Side-chain swaps in a minibinder against 3-oxoacyl-[acyl-carrier-protein] reductase

The target was 3-oxoacyl-[acyl-carrier-protein] reductase.

Target sequence: MVAIVTGASQGIGRATAIRLARDFKAIVLVARNAEKLEETANLVRSNNCQALVVGADLSQPASAETIVSRTLQEFGRIDALVNISGAVPQIDLFDMTDEQWDGGLSVKFHGARRLTLRAWEALKASGGSVVFTSGNSADAPKAPYAAVGTINAAIVALAKAFSDRGITDGVQVNSVLPGPVLTDRRWTYMEKWAPAHNMTVEEAMQKFPEQAGIARYGQPEEIADLMAFLVSPGARWMTGSAVRMDGGETKGV

Starting binder sequence: RRPGEYDADVEVASAEPEALAEAEKEAAEFMKELLEDDKKNDDDVDDGDVMSYQEVLIMLLLSR

In silico complex, binder last:
């Protein structure tokens, strides 16, 4: 079985690629930074799993073709696609420019859409699985970061539409809505921010969960375990679902 | 404050109006800096990988 994981150079995507290496024979790792992808590839290979590094920019329409062609040339099949690439600009609804909107759409929404479309025939042939990453902001959009909520909600809808065709084609499609995950990227930003505001990184990391009404940040491995379940035989009857995993941060149903 | 009512919206609602407005402006500026930094770093991230606006806002209000 062969899986494609985007955003695999760091964070949730890296953790997901490493986790899937336990269940898959080969992982195709996609991100722009090929050197960081090779770090993930070494961890995948340590699980007796093959890794193919594909440096690609998902904002470019041609990237989906490159990724799928390289995967099929090397492994001859696609059994899972886990879309994890993309951060949407968090800018106030009334200040965000068209260019900033287009930037958010180009990678997270269109990148995932194009890749899923290009991989579809291979996924159909394998009876495969697709996961889209949205975010819990889809369930609680706010004006100061409206585009992230809007685009993440659009991703949930897109995943549902793919799942509808997937019923006929034998392709499972679900979406995941993460909350705040303690990644190296988040840690790095806090290392810059906290001292400038007379706070240690450790203090900052403890105070936000308390005020957000959650016990703690999530770990990348916790999201990765959910991704692995969704593409596993145990989840086959689950399709068209939007699964929020956010430590309880979203207070609505 | 009752159990189960902790969230970022409750903390924001309890802040003094002038302190809230200043923190909101600073949070917005920080999020713009993150966007520009991500463009320069030429690497992929997910929304769950990075600090959120609400996270920054709460931390600013707590850092007074």
């Amino acid at each position: 079985m062969v899986a494609i994981v985007t955003g695999a150079s760091q964070g949730i995507g890296r953790a997901t690629a490493i986790r899937l290496a336990r269940d898959f024979k080969a992982i195709v790792l996609v991100a722009r930074n090929a050197e960081k992808l090779e770090e993930t590839a070494n961890l995948v290979r340590s699980n007796n799993c093959q890794a193919l590094v594909v440096g690609a920019d998902l904002s470019q329409p041609a990237s989906a073709e490159t990724i799928v062609s390289r995967t099929l040339q090397e492994f001859g099949r696609i059994d899972a696609l886990v879309n994890i690439s993309g951060a949407v600009p968090q800018i106030d609804l009334f200040d965000m420019t068209d260019e900033q909107w287009d930037g958010g759409l180009s990678v997270k929404f269109h990148g995932a859409r194009r890749l899923t479309l290009r991989a579809w025939e291979a996924l159909k042939a394998s009876g495969g699985s697709v996961v889209f990453t949205s975010g819990n902001s889809a369930d609680a959009p706010k004006a100061p970061y409206a585009a992230v909520g809007t685009i993440n909600a659009a991703i949930v809808a897109l995943a549902k539409a793919f799942s509808d065709r997937g019923i006929t084609d034998g392709v499972q499609v679900n979406s995941v809505l993460p909350g705040p995950v303690l990644t190296d990227r988040r840690w790095t930003y806090m290392e810059k921010w906290a001292p400038a505001h007379n706070m240690t990184v450790e203090e900052a990391m403890q105070k936000f969960p308390e005020q957000a009404g959650i016990a703690r940040y999530g770990q990348p491995e916790e999201i990765a375990d959910l991704m692995a379940f969704l593409v596993s035989p145990g989840a086959r009857w689950m399709t068209g679902s939007a699964v929020r995993m956010d430590g309880g941060e979203t207070k609505g149903v | 404050r009752r159990p189960g009512e902790y969230d970022a919206d409750v903390e924001v609602a309890s802040a003094e109006p002038e302190a809230l407005a200043e923190a909101e402006k600073e949070a917005a500026e920080f999020m713009k800096e993150l966007l520009e930094d991500d463009k320069k770093n030429d690497d992929d991230v997910d929304d769950g990988d990075v600090m959120s606006y609400q996270e920054v806002l709460i931390m600013l209000l707590l850092s007074r």

All structures and outcomes here were predicted by computation, and none was measured.

The first design swapped binder Met31 to Asp and Leu35 to Tyr, both in the second helix. Met31 had rested against target Gln90, and Leu35 against target Pro89 and Gln100. In this mutant, predicted binding diminished. Its pose was too uncertain to reveal new contacts or to separate the two swaps. The starting binder remained the template, meaning the best design so far and the basis for the next.

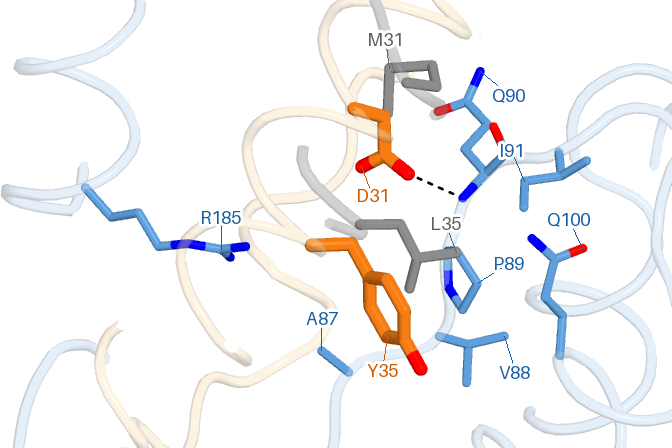
Binder Met31 to Asp and Leu35 to Tyr near target Pro89, Gln90 and Gln100, with old side chains gray, new ones orange and target residues blue. The close-ups each come from a single predicted structure, whose polar contacts are dashed; some don't hold up in repeat predictions, and the text doesn't count them.

The second design swapped Glu11 to Phe in the binder's first helix, where the glutamate had made no consistent contact. The computed verdict was improved binding. Phe11 lay against target Gln211, and binder Ala8 gained a contact with target Ala212. Although glutamine is polar, its methylenes and flat amide offer a surface for a ring to cover, which may explain the gain. Phe11 was carried forward.

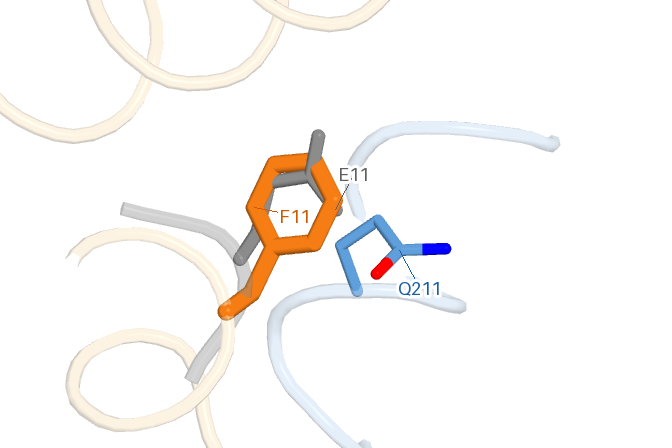
Binder Glu11 to Phe beside target Gln211.

Next came binder Leu35 to Met with Asp49 to Glu. Leu35 had touched target Pro89, while Asp49, in the loop after the second helix, had formed hydrogen bonds with target Ile12, Thr183 and Arg186. Under these swaps, predicted affinity moved downward. Met35 reached target Ile91 as well as Pro89. Glu49 pressed against target Gly11, Ile12 and Thr183 but lost the backbone bond to Arg186. Its extra methylene may have displaced a closely fitted loop, though neither swap was tried alone. Both were dropped.

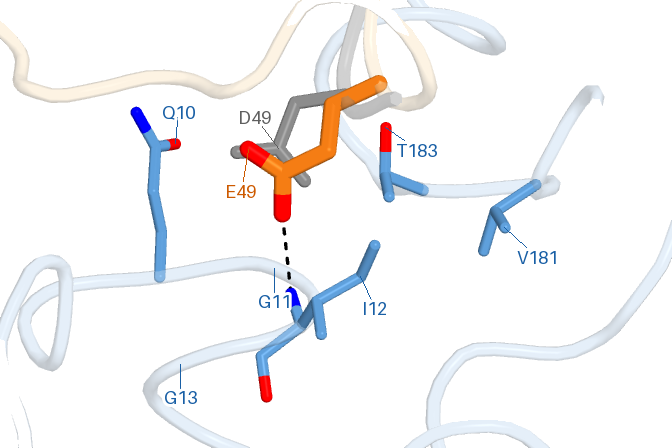
Binder Asp49 to Glu among target Gly11, Ile12 and Thr183.

In the binder's third helix, Ser63 to Asn replaced a residue that had only grazed target His197 and Met199. This variant was predicted to bind worse, so the template stood. Asn63 settled against His197, and binder Gln54 gained a hydrogen bond to target Tyr145, while binder Ala8 lost target Ala212. These mixed changes did not explain the decline.

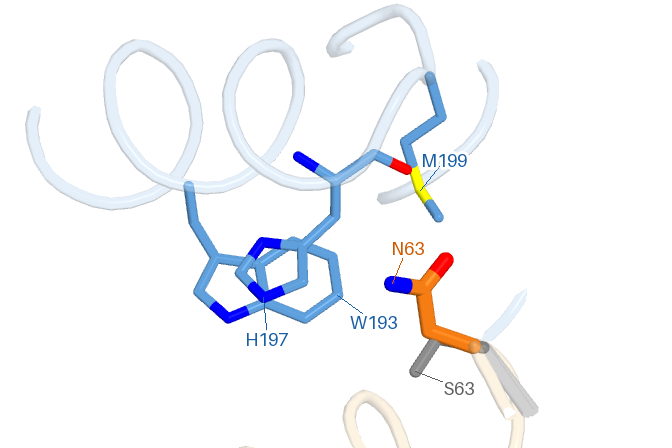
Binder Ser63 to Asn near target Trp193, His197 and Met199.

The fifth design swapped binder Gly48 to Ala, at a loop position whose backbone had bonded to target Arg186. Once alanine was introduced, the modelled interaction persisted at about the same strength. Ala48 kept that hydrogen bond, touched target Pro178 and added a backbone bond to target Val181, but binder Asp44, Val45 and Asp46 gave up contacts. Gains and losses along the loop may have cancelled, and Gly48 stayed.

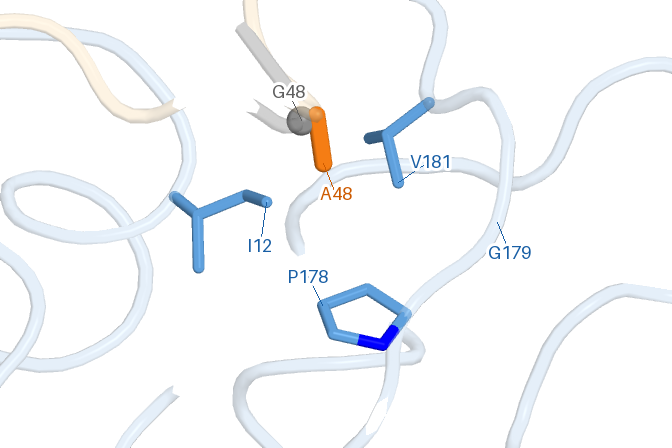
Binder Gly48 to Ala near target Ile12, Pro178 and Val181.

Binder Tyr6 to Met was then paired with Glu55 to Tyr. Tyr6 had skimmed the target around Gln211. Glu55, in the third helix, had formed a salt bridge with target Arg186, hydrogen-bonded to Tyr217 and leaned on Phe208. Predicted engagement of the target waned sharply. Met6 found no steady partner, and Tyr55 turned to target Gln211, Ala212 and Glu249, while binder Ala8 and Phe11 lost their hold on Gln211. Removing the charge that paired with Arg186 was a plausible cause, although the swap at position 6 could have contributed. Neither was kept.

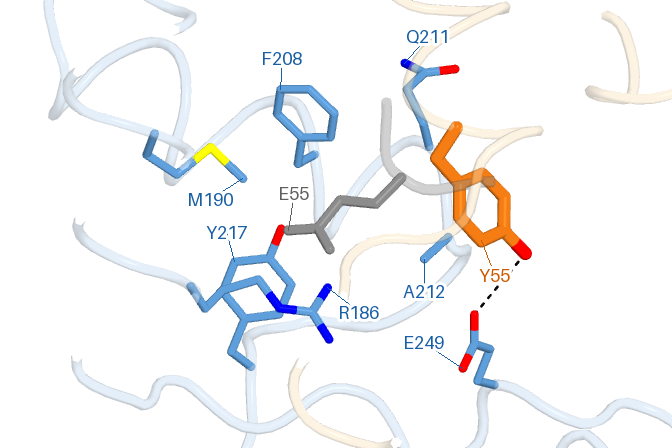
Binder Glu55 to Tyr among target Arg186, Phe208, Gln211, Tyr217 and Glu249.

The seventh design combined binder Gly4 to Ser with Phe11 to Leu. Gly4 had brushed target Gly213, and Phe11 had covered target Gln211. The mutant's predicted binding diminished, leaving the template as it was. Ser4 made no lasting contact, Leu11 still met Gln211, and binder Ala8 lost target Ala212. Leucine may have covered that surface less well than a flat ring, but losing glycine's flexibility could also have mattered.

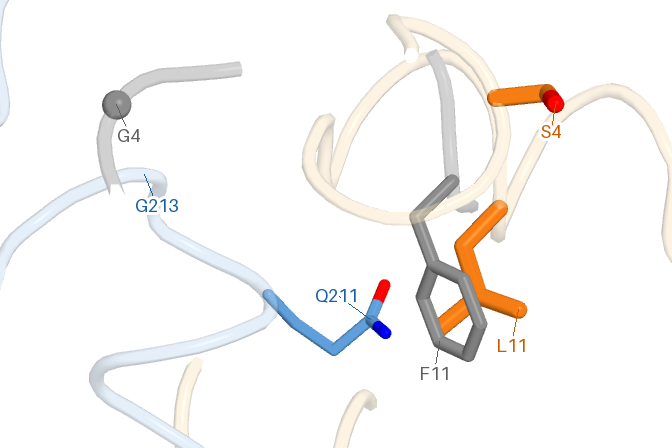
Binder Gly4 to Ser and Phe11 to Leu with target Gln211 and Gly213.

Binder Val45 to Asn changed a loop residue that had touched target Arg185 and made backbone hydrogen bonds with target Gly86 and Ala87. The computed verdict was essentially unchanged binding. Asn45 kept the Gly86 bond, lost the one to Ala87, and hydrogen-bonded to target Gln10 and Arg185. The new polar contacts apparently made up for what was lost. The template retained Val45.

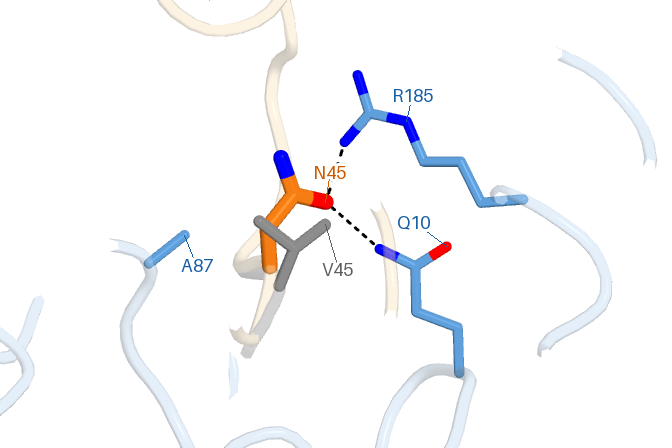
Binder Val45 to Asn near target Gln10, Ala87 and Arg185.

Just before the binder's first helix, Asp7 to Glu lengthened a side chain that had made only glancing contact with target Gln211 and Lys251. Under this swap, expected affinity moved downward. Glu7 reached target Gly213, while binder Ala8 lost target Ala212 and binder Val45 lost target Arg185. Since the charge was the same, the added length may have shifted the fit. Asp7 stayed.

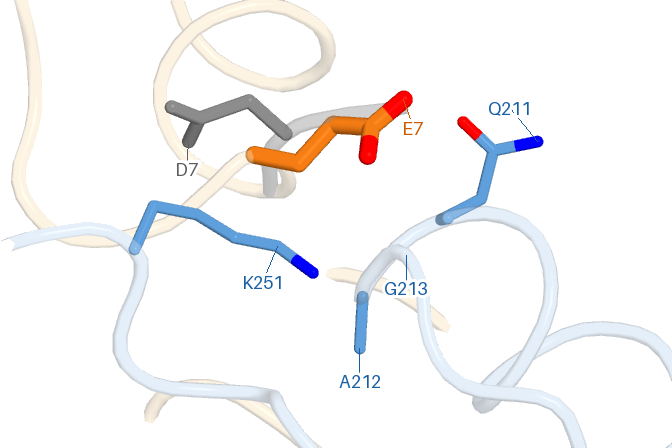
Binder Asp7 to Glu near target Gln211, Gly213 and Lys251.

The tenth design swapped binder Pro3 to Arg and Leu35 to Trp. Pro3 had no regular partner, and Leu35 had sat against target Pro89. The variant was predicted to bind about as well as the template and was not adopted. Arg3 also lacked a partner, while Trp35 spread over target Val88 and Pro89, suggesting room for bulk with little reward. Binder Ala8 again lost target Ala212, so that loss was an unreliable sign of a poorer design.

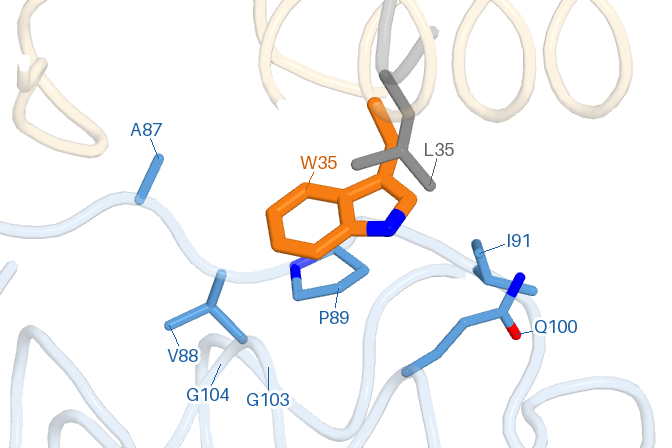
Binder Leu35 to Trp near target Val88, Pro89 and Ile91.

Binder Asp38 to Asn and Asp46 to Phe came together. Asp38 had formed a salt bridge with target Arg185, and Asp46 had formed one with target Lys108 while touching Ile84. Once these swaps were introduced, the predicted interaction strengthened. Asn38 made only faint contacts, but Phe46 nestled against target Ile12, Ile84, Ser85 and Thr133. This partly nonpolar pocket probably suited a ring better than a carboxylate, which is costly to remove from water, and binder Asp47 remained to partner Lys108. Neither swap was isolated, and both entered the template.

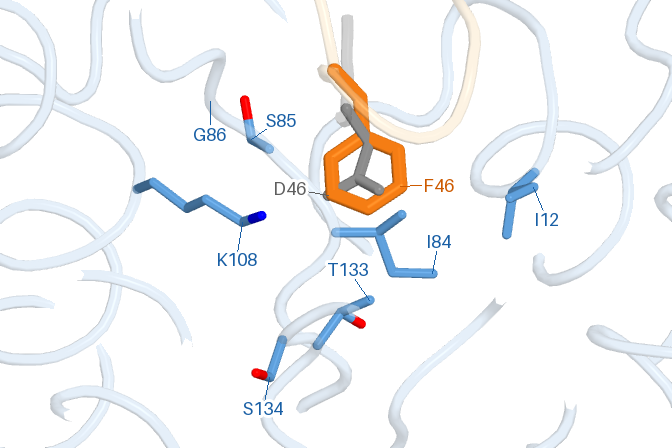
Binder Asp46 to Phe among target Ile12, Ile84, Ser85, Lys108 and Thr133.

At the binder's amino terminus, Arg1 to His replaced a residue that had scarcely reached target Glu210. Modelled engagement persisted largely unchanged. His1 held no steady contact, and binder Tyr6 slipped off target Gln211. The tip of the chain seemed to contribute little, and Arg1 stayed.

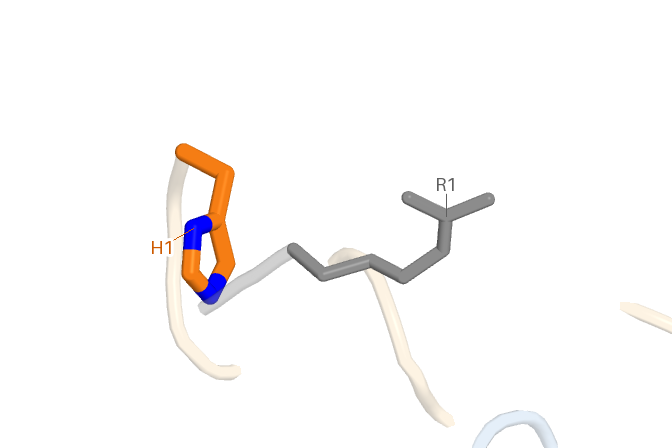
Binder Arg1 to His, with the old binder laid onto the new pose and no target residue close enough to draw.

The thirteenth design swapped binder Phe46 to Pro and Glu55 to Ser. Phe46 had occupied the pocket by target Ile84, and Glu55 had engaged target Arg186, Phe208 and Tyr217. Predicted binding of this mutant diminished greatly. Pro46 touched only target Ile12 and Ile84, Ser55 kept only Phe208, and the binder's first helix lost contacts with target Gln211. An underfilled pocket and a missing salt bridge were both plausible causes. The template kept Phe46 and Glu55.

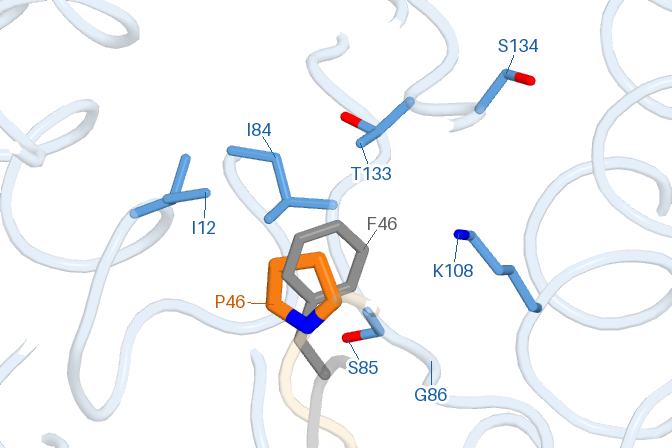
Binder Phe46 to Pro among target Ile12, Ile84, Ser85 and Thr133.

Binder Leu34 to Gln was combined with Asp43 to Pro. Leu34 had leaned on target Tyr189. Asp43 had hydrogen-bonded to target Ser9, Gln10, Arg32 and Asn33 and formed a salt bridge with Lys36. The computed verdict was improved binding. Gln34 had no stable contact, and Pro43 rested on target Arg32. Neighbors filled in, with binder Phe30 meeting Tyr189 and binder Asp42 bonding to target Gln10 and Arg185. Proline restricts the backbone and may have favored a useful loop shape, but the credit could not be divided. Both swaps were carried forward.

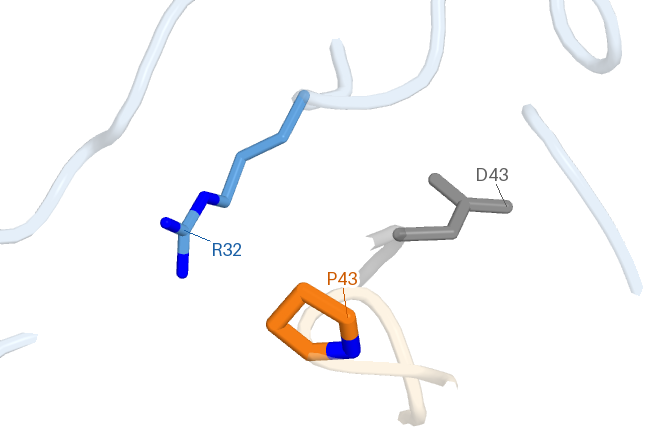
Binder Asp43 to Pro beside target Arg32, with the old binder laid onto the new pose.

Binder Leu62 to Glu altered a third-helix residue that had lain against target Lys207 and Gln211. Under this swap, predicted affinity hardly moved. Glu62 kept both partners and added a hydrogen bond to Gln211, which perhaps gained little in competition with water. Leu62 stayed.

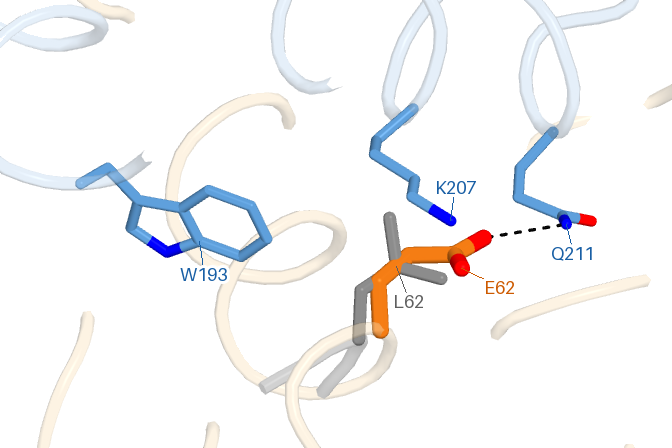
Binder Leu62 to Glu near target Trp193, Lys207 and Gln211.

The best design overall was the fourteenth, carrying Glu11 to Phe, Leu34 to Gln, Asp38 to Asn, Asp43 to Pro and Asp46 to Phe. It was predicted to bind far better than the start, with a confidently modelled interface.

Best binder sequence: RRPGEYDADVFVASAEPEALAEAEKEAAEFMKEQLEDNKKNDPDVFDGDVMSYQEVLIMLLLSR

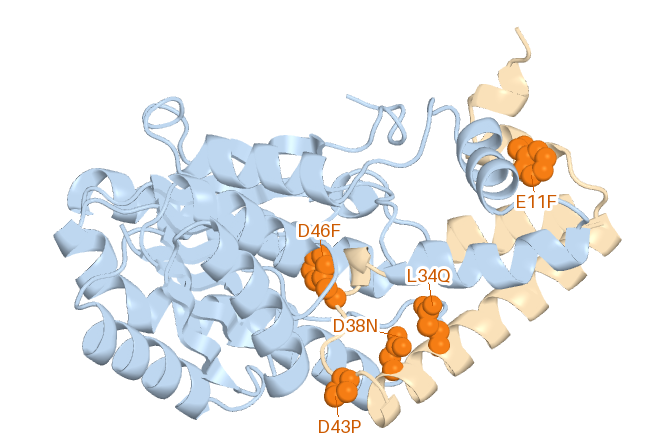
The whole final complex, with the target pale blue, the binder pale orange and side chains that differ from the start as orange spheres.

Taken together, the predictions favored an aromatic ring at binder position 11 against target Gln211, the only gain traced to a single swap. In the binder's long loop they favored Phe46 in the pocket by target Ile84 and Pro43 against target Arg32, alongside their companion swaps, Asn38 and Gln34. The best design also kept specific acids: binder Asp47 paired with target Lys108, binder Asp49 bonded to the backbone of target Ile12, and binder Glu55 joined target Arg186 and Tyr217. Large side chains in the third helix, never varied, completed the interface, with binder Tyr53 on target Pro144 and Tyr145, and binder Ile58 and Met59 on target Phe208.

The predictions tolerated the swaps tried at binder positions 1, 45, 48 and 62. They disfavored Glu7 and Asn63 individually, and Asp31, Glu49, Leu11 and Pro46 within paired swaps. Above all they argued against replacing binder Glu55, since both designs that did so fared far worse, although each carried another swap.